Side-chain swaps in a nanobody against a phosphotyrosine phosphatase

The target was a low molecular weight phosphotyrosine protein phosphatase from Echinodermata.

Target sequence: MAVAANKSVLFVCLGNICRSVTSEALFRQLAEEKGFASDWKIDSAATSTYQIGDEPDSRTNQTLEKMGRKRSKHIARQITKQDFKDFQYIFGFDQSNISNINRVKPKDSKSQVLLMGKYGKNGDEIVEDPYYHDMAAFDTMYEQCDRCVRAFIAEVEPGK

Starting nanobody, numbered sequentially along the chain: QVQLVESGGGLVQAGGSLRLSCAASGNLLNYRKMGWYRQTPGSQRELVATIFISVYSPAGNTNYVDSVKGRFTISGDNAKNTVYLQMSSLKPEDTAVYYCNLKNINYELRKVDDYWGQGTQVTVSS

Backbone model:
């Protein structure tokens, strides 16, 4: 599927099974509800190789369903240099994500590497990795991602 | 439509070594994640080690649970569709049934099919 480079978003976390999957699912489903999903290239990836080939953490999909969203069928993959040609907006969730994304970024890339939590403007700019924590951590991660994705959509698709 | 045949388990004294093998056959996809899990009675299976396999990049990415790092090594032989777990410095707490797992991964269809071996007993005596 060919989409314009200026309408493209990649969500990137350590393992590509929790935070990035949640944000990708949220963006896609909100974009479908608002009628602009076909204009965007939407995906997620990992900074590491830990979870390559894995389906989302079961708690990620449990939280999506609890909040009224469809489950994700994403299969974890690692970020590549090609992603910097394909995606205008590339989000990390913590400073380690940002550092690792910038390490892969080619010198001539015009992609914007952004911290997800800055869009929420709620004082909690870091979306903590919930992987080693309980379901309450997944709920917190979801709420942060939902708020930030909605703010991003309002900026890039005004009036939708 | 994928079969896994495990071998190499047995009884060994603490400090000893064993090498487990898992030969895969059947409808193998170009992307696979193979590995070893272990289970003691009354517990859930726990991950031991995995290797990500691609026909496009034969050097596989490996991962280990912390308790086995430095003692166990997972490796693959793509020509034989076989993965190995070399276990060294074995401890009594490594005693378990070891299961081979294969995930057939289809990125385009976003589908993962899991396959499991029959299990092989590893017993480490003190």
């Amino acid at each position: 599927m060919a989409v314009a480079a200026n309408k493209s978003v990649l969500f990137v976390c350590l393992g590509n099974i929790c935070r990035s999957v949640t944000s990708e699912a949220l963006f896609r489903q909100l974009a479908e509800e608002k009628g602009f999903a076909s204009d965007w290239k939407i995906d997620s990836a990992a900074t590491s190789t830990y979870q390559i080939g894995d389906e989302p953490d079961s708690r990620t999909n449990q939280t999506l369903e609890k909040m009224g969203r469809k489950r994700s069928k994403h299969i974890a993959r690692q970020i590549t240099k090609q992603d910097f040609k394909d995606f205008q907006y590339i989000f990390g969730f913590d400073q380690s994500n940002i550092s690792n994304i910038n390490r892969v970024k080619p010198k001539d890339s015009k992609s914007q590497v952004l911290l997800m939590g800055k869009y929420g403007k709620n004082g909690d700019e870091i979306v903590e990795d919930p992987y080693y924590h309980d379901m309450a951590a997944f709920d917190t991660m979801y709420e942060q991602c939902d708020r930030c994705v909605r703010a991003f959509i309002a900026e890039v698709e005004p009036g939708k | 439509q994928v079969q896994l045949v495990e071998s190499g388990g047995g009884l060994v004294q603490a400090g000893g070594s064993l090498r487990l093998s898992c030969a895969a056959s059947g409808n193998l996809l170009n992307y696979r994640k193979m590995g070893w899990y272990r289970q003691t009675p009354g517990s859930q299976r726990e991950l031991v080690a995995t290797i990500f396999i691609s026909v496009y990049s034969p050097a596989g990415n490996t991962n280990y649970v912390d308790s086995v790092k430095g003692r166990f090594t997972i490796s693959g032989d793509n020509a034989k569709n076989t993965v190995y777990l070399q276990m060294s410095s074995l401890k009594p707490e490594d005693t378990a049934v070891y299961y081979c797992n294969l995930k057939n991964i289809n990125y385009e269809l976003r589908k993962v099919d899991d396959y499991w071996g029959q299990g092989t007993q590893v017993t480490v005596s003190s």

All structures and outcomes were computed, with each effect drawn from comparing predicted interfaces rather than from measurement.

The first round swapped Y to I at position 107 and R to E at position 110, both in CDR3. The variant showed far poorer predicted binding and could not be placed reliably. Y107 had hydrogen-bonded to the backbone of target G53 and A76 and rested against I75, while R110 had touched target K73, near the like-charged R28. Glutamate might have suited those positive neighbours, but isoleucine has no polar group to replace tyrosine's. Neither swap could be blamed alone.

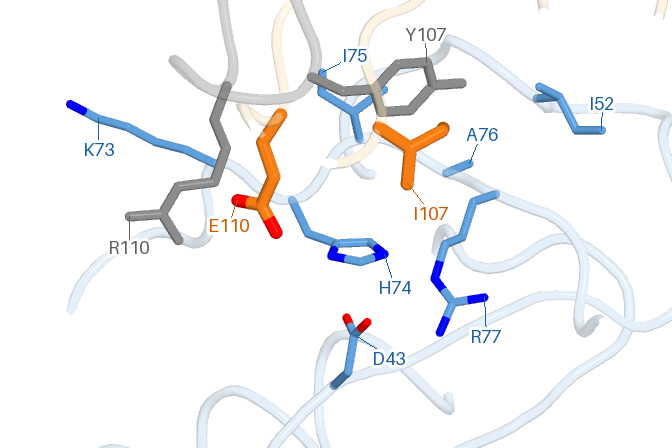
Y to I at 107 and R to E at 110 near target K73, I75 and A76, with old side chains gray, new ones orange and target residues blue. Dashes in these pictures mark polar contacts in a single prediction; the text goes by what most predictions agree on, which may be fewer bonds.

The next round swapped D to K at position 114 in CDR3. Grafting it onto the starting design improved the predicted grip. D114 had made no lasting contact, whereas K114 formed a salt bridge with target E55. Binder K103 also paired with target D54, and framework N61 met target I52. A positive charge probably suited this acidic patch better than a negative one. This became the best design so far, and K114 was carried forward.

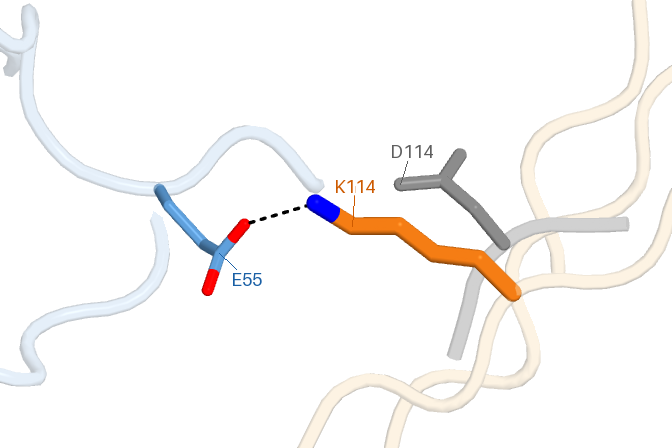
D to K at 114, with target E55.

Round three swapped I to K at position 105 and Y to N at position 107, both in CDR3. Under these swaps, predicted affinity fell sharply, and the docking became uncertain. I105 had lain against target G53 and I75. A charge on that largely nonpolar surface may have been costly, as may shortening residue 107.

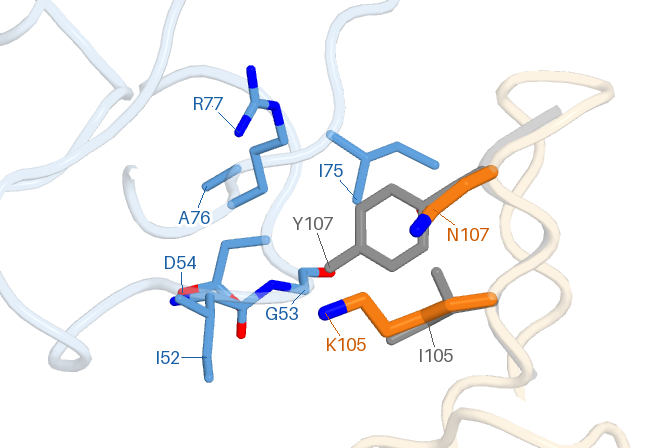
I to K at 105 and Y to N at 107, laid onto the earlier pose near target G53, I75 and A76.

Round four swapped F to L at position 52 in CDR2. The predicted effect on binding was strongly negative. The binder's F52 had pressed against the target's I52, and with leucine no dependable arrangement emerged. Since leucine is also hydrophobic, the broad, flat ring seemed to matter.

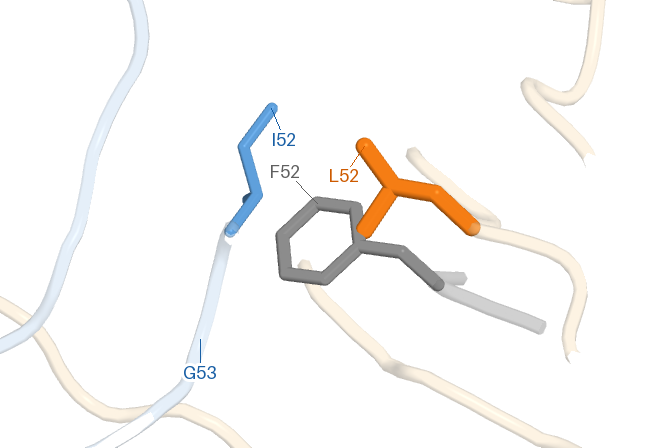
F to L at 52, with target I52 and G53.

Round five swapped Y to G at position 107. Incorporating it was predicted to reduce affinity greatly, leaving the binder's placement unresolved. Glycine removed the side chain that had reached target G53, I75 and A76, and may also have made CDR3 floppier.

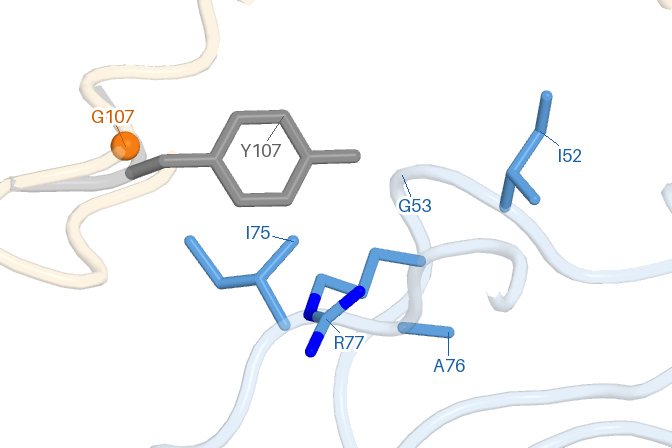
Y to G at 107, laid onto the earlier pose near target G53, I75 and A76.

Round six swapped I to L at position 105 and Y to L at position 107. This variant showed much poorer modelled binding, with no trustworthy complex. Both positions remained able to offer a hydrophobic surface to target I75, so shape or tyrosine's hydrogen bonding probably counted too.

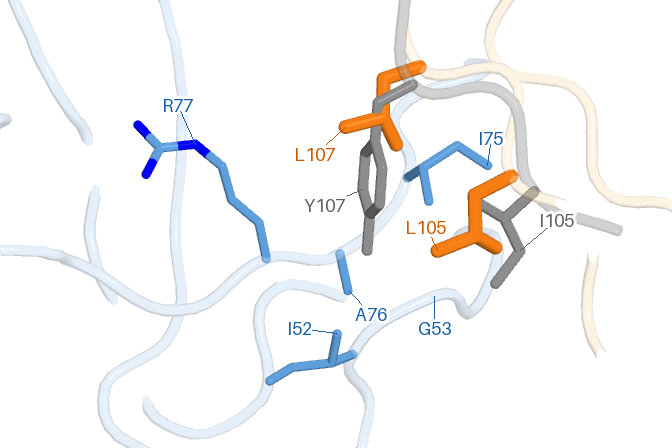
I to L at 105 and Y to L at 107, with target G53, I75 and A76.

Round seven swapped F to Q at position 52 and R to M at position 110. Grafting these onto the best design so far greatly loosened its predicted grip, and its position became doubtful. Methionine removed a possible repulsion from target R28, but glutamine replaced the ring against target I52 with a polar amide. Round four suggested that losing the ring could have been enough.

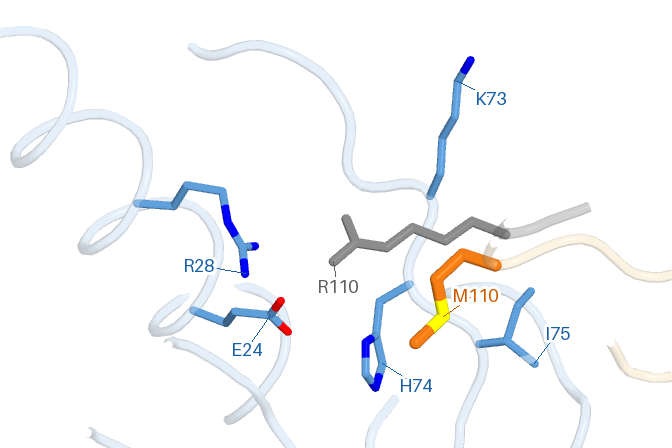
R to M at 110, with target R28, K73 and I75.

Round eight swapped Y to F at position 107. Under this swap, predicted affinity went down. F107 still touched target G53 and I75 and also met R77, but the hydrogen bonds to the backbone of G53 and A76 disappeared, as did binder N61's contact with target I52. Only a hydroxyl separates these side chains, so the ring apparently supplied packing while the hydroxyl helped anchor it.

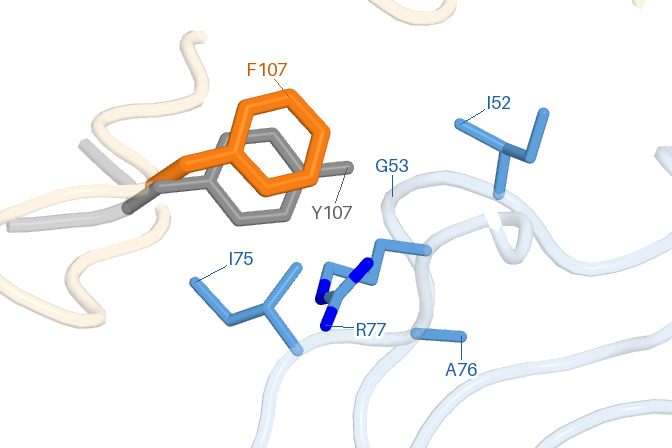
Y to F at 107, with target G53, I75, A76 and R77.

Round nine swapped K to Y at position 103 and K to M at position 111, both in CDR3. The computed effect on binding was heavily negative, with no settled binding mode. K103 had formed a salt bridge with target D54, which tyrosine cannot do, while K111 had only grazed target I75. The lost charge pair was a plausible cause, but was not tested alone.

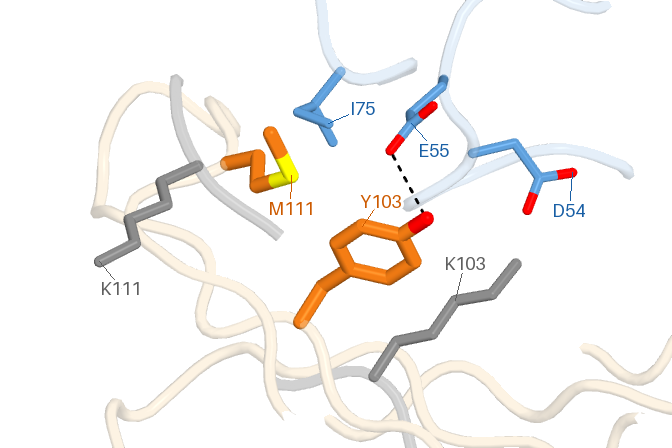
K to Y at 103 and K to M at 111, with target D54, E55 and I75.

Round ten swapped K to R at position 33 in CDR1 and K to L at position 111. Incorporating them was predicted to cut affinity severely, and the complex was no longer well defined. K33 had hydrogen-bonded to the backbone of target I52 and paired with D54. Arginine kept the charge, so its bulkier tip, or the change at 111, may have been responsible.

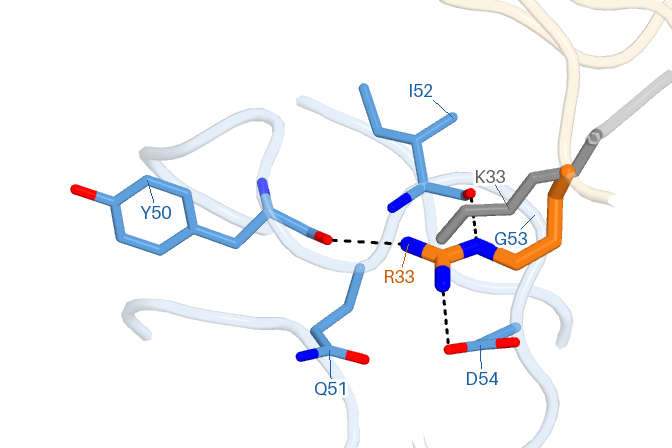
K to R at 33, with target I52, G53 and D54.

Round eleven swapped Y to V at position 107 and R to Q at position 110. The variant showed poorer predicted binding. The binder shifted, and V107 touched target R77 in place of tyrosine's contacts. Q110 hydrogen-bonded to target H74 and the backbone of I75, and lay against I75. Binder Y31 reached target I52, but K33 lost its hydrogen bond there and N61 left target T49 and I52. Glutamine's new bonds may have partly cushioned the loss of tyrosine.

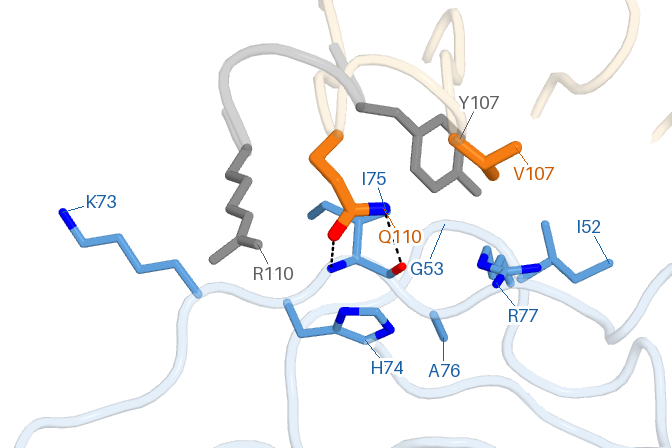
Y to V at 107 and R to Q at 110, with target H74, I75 and R77.

Round twelve swapped Y to T at position 107. Grafting it onto the best design so far markedly weakened the predicted grip and left the orientation unclear. Threonine has a hydroxyl, but probably holds it too close to the main chain to reach target G53 and A76, and it has no ring to lay against I75.

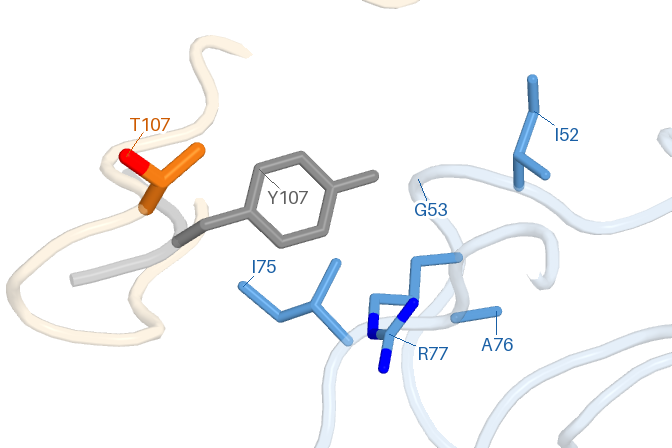
Y to T at 107, laid onto the earlier pose near target G53, I75 and A76.

Round thirteen swapped V to W at position 112 in CDR3. Under this swap, modelled affinity dropped. W112 kept valine's contact with target I75 and also touched and hydrogen-bonded to E55. Binder N61 gained hydrogen bonding to target T49, and K103 to the backbone of target G53. These gains did not explain the decline, a reminder that added contacts need not mean a better interface.

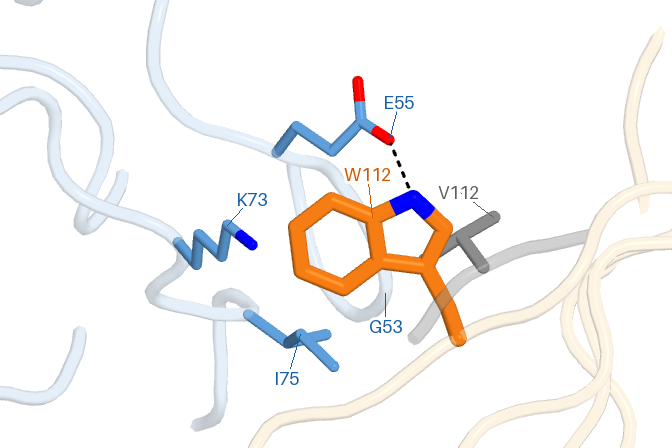
V to W at 112, with target E55 and I75.

Round fourteen swapped F to I at position 52 and K to L at position 111. The predicted effect on binding was sharply negative, and no convincing fit was found. As with leucine, an aliphatic side chain may have covered target I52 less well than a ring, although the swap at 111 clouded that reading.

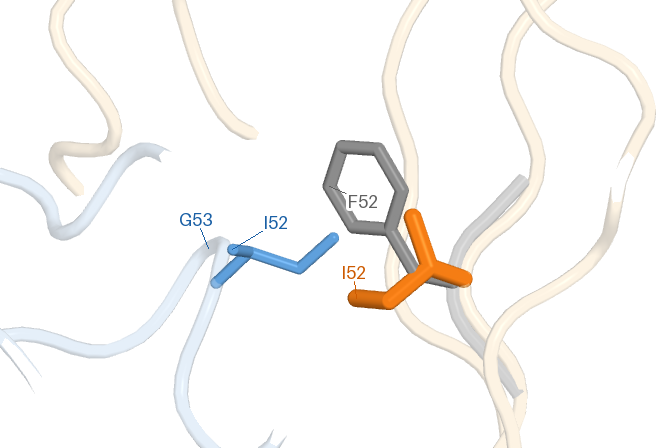
F to I at 52, laid onto the earlier pose near target I52 and G53.

Round fifteen swapped K to V at position 111. Incorporating it was predicted to lower affinity drastically, with the binder's location left in doubt. Lysine's faint contact with target I75 did not account for this; it may have supported the loop's shape or charge. The result also meant that changes at 111 could have contributed in rounds nine, ten and fourteen.

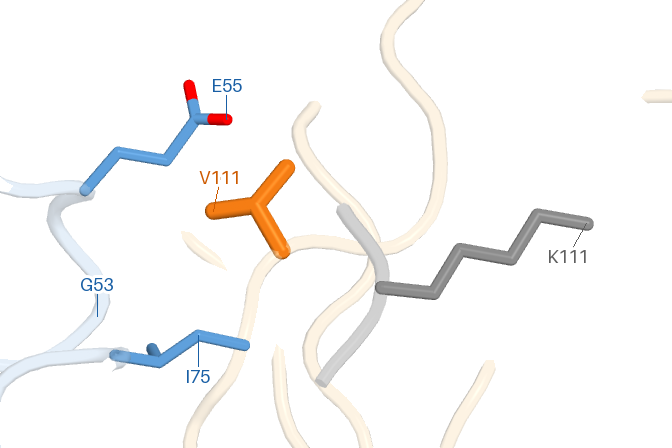
K to V at 111, laid onto the earlier pose near target G53, E55 and I75.

Round sixteen swapped K to S at position 33 and F to Y at position 52. The variant showed far better predicted binding. S33 rested against target I52, giving up lysine's hydrogen bond there and its salt bridge to D54. Y52 kept the contact with target I52 and extended to T49 and Q78.

The binder shifted as well. Its L47 met target Y50, and its T50 touched and hydrogen-bonded to target T49, while N61 left target T49 and I52, and N63 lost its bond to the backbone of target Y50. The smaller serine may have allowed closer seating, with tyrosine suiting the polar neighbours, but neither swap was tested alone. Both were carried forward in the new best design so far.

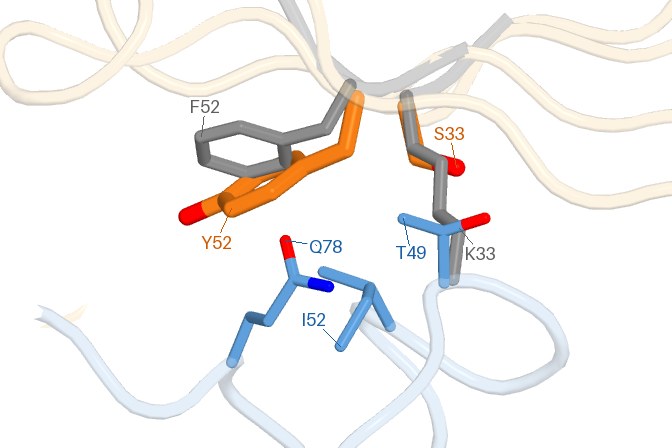
K to S at 33 and F to Y at 52, with the old binder laid onto the new pose near target T49, I52 and Q78.

Round seventeen swapped S to W at position 33 and I to Q at position 105. Grafting these onto the best design so far badly loosened its predicted grip, and no reliable docking remained. Both original residues had touched target I52, and I105 also G53. Tryptophan may have crowded that spot, or glutamine may have been too polar for it.

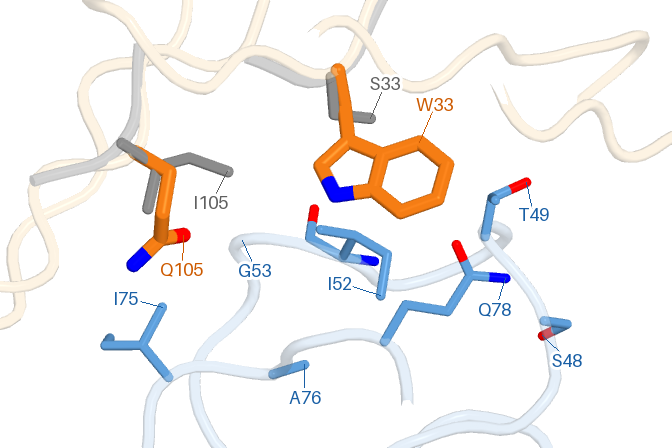
S to W at 33 and I to Q at 105, laid onto the earlier pose near target T49, I52 and G53.

The best design overall came from round sixteen. It carried K to S at position 33, F to Y at position 52 and D to K at position 114, and was predicted to bind far better than the start, with a confidently modelled interface.

Final sequence: QVQLVESGGGLVQAGGSLRLSCAASGNLLNYRSMGWYRQTPGSQRELVATIYISVYSPAGNTNYVDSVKGRFTISGDNAKNTVYLQMSSLKPEDTAVYYCNLKNINYELRKVDKYWGQGTQVTVSS

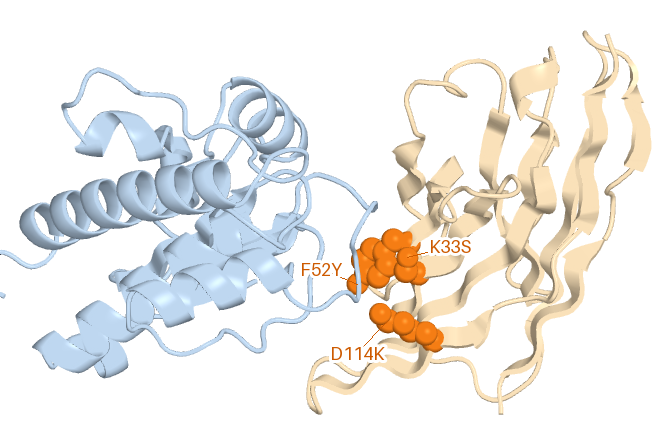
The whole final complex, with the target pale blue, the binder pale orange and side chains that differ from the start as orange spheres.

The predictions favored a binder that covered the target's loops around I52 and I75. Against target I52, they favored an aromatic ring at binder position 52, best as tyrosine paired with a small serine at 33, and isoleucine at 105. Along target I75 to R77, they favored tyrosine at 107, combining a ring with hydrogen bonding to the target backbone, and a compact valine at 112. Lysines at 103 and 114 complemented the acidic patch, both pairing with target D54 in the final model. Binder L47, T50, N63 and Y64 held target S48 to Y50 through packing and hydrogen bonds, while Y56 and N61 reached target Q78 to Q82, though none of these was varied.

The predictions argued against replacing Y107, removing the ring at 52, putting tryptophan at 112, or trading K111 for a hydrophobic residue. Bulk at 33, polar residues at 105 and loss of K103 also looked unfavorable, but were seen only alongside other swaps.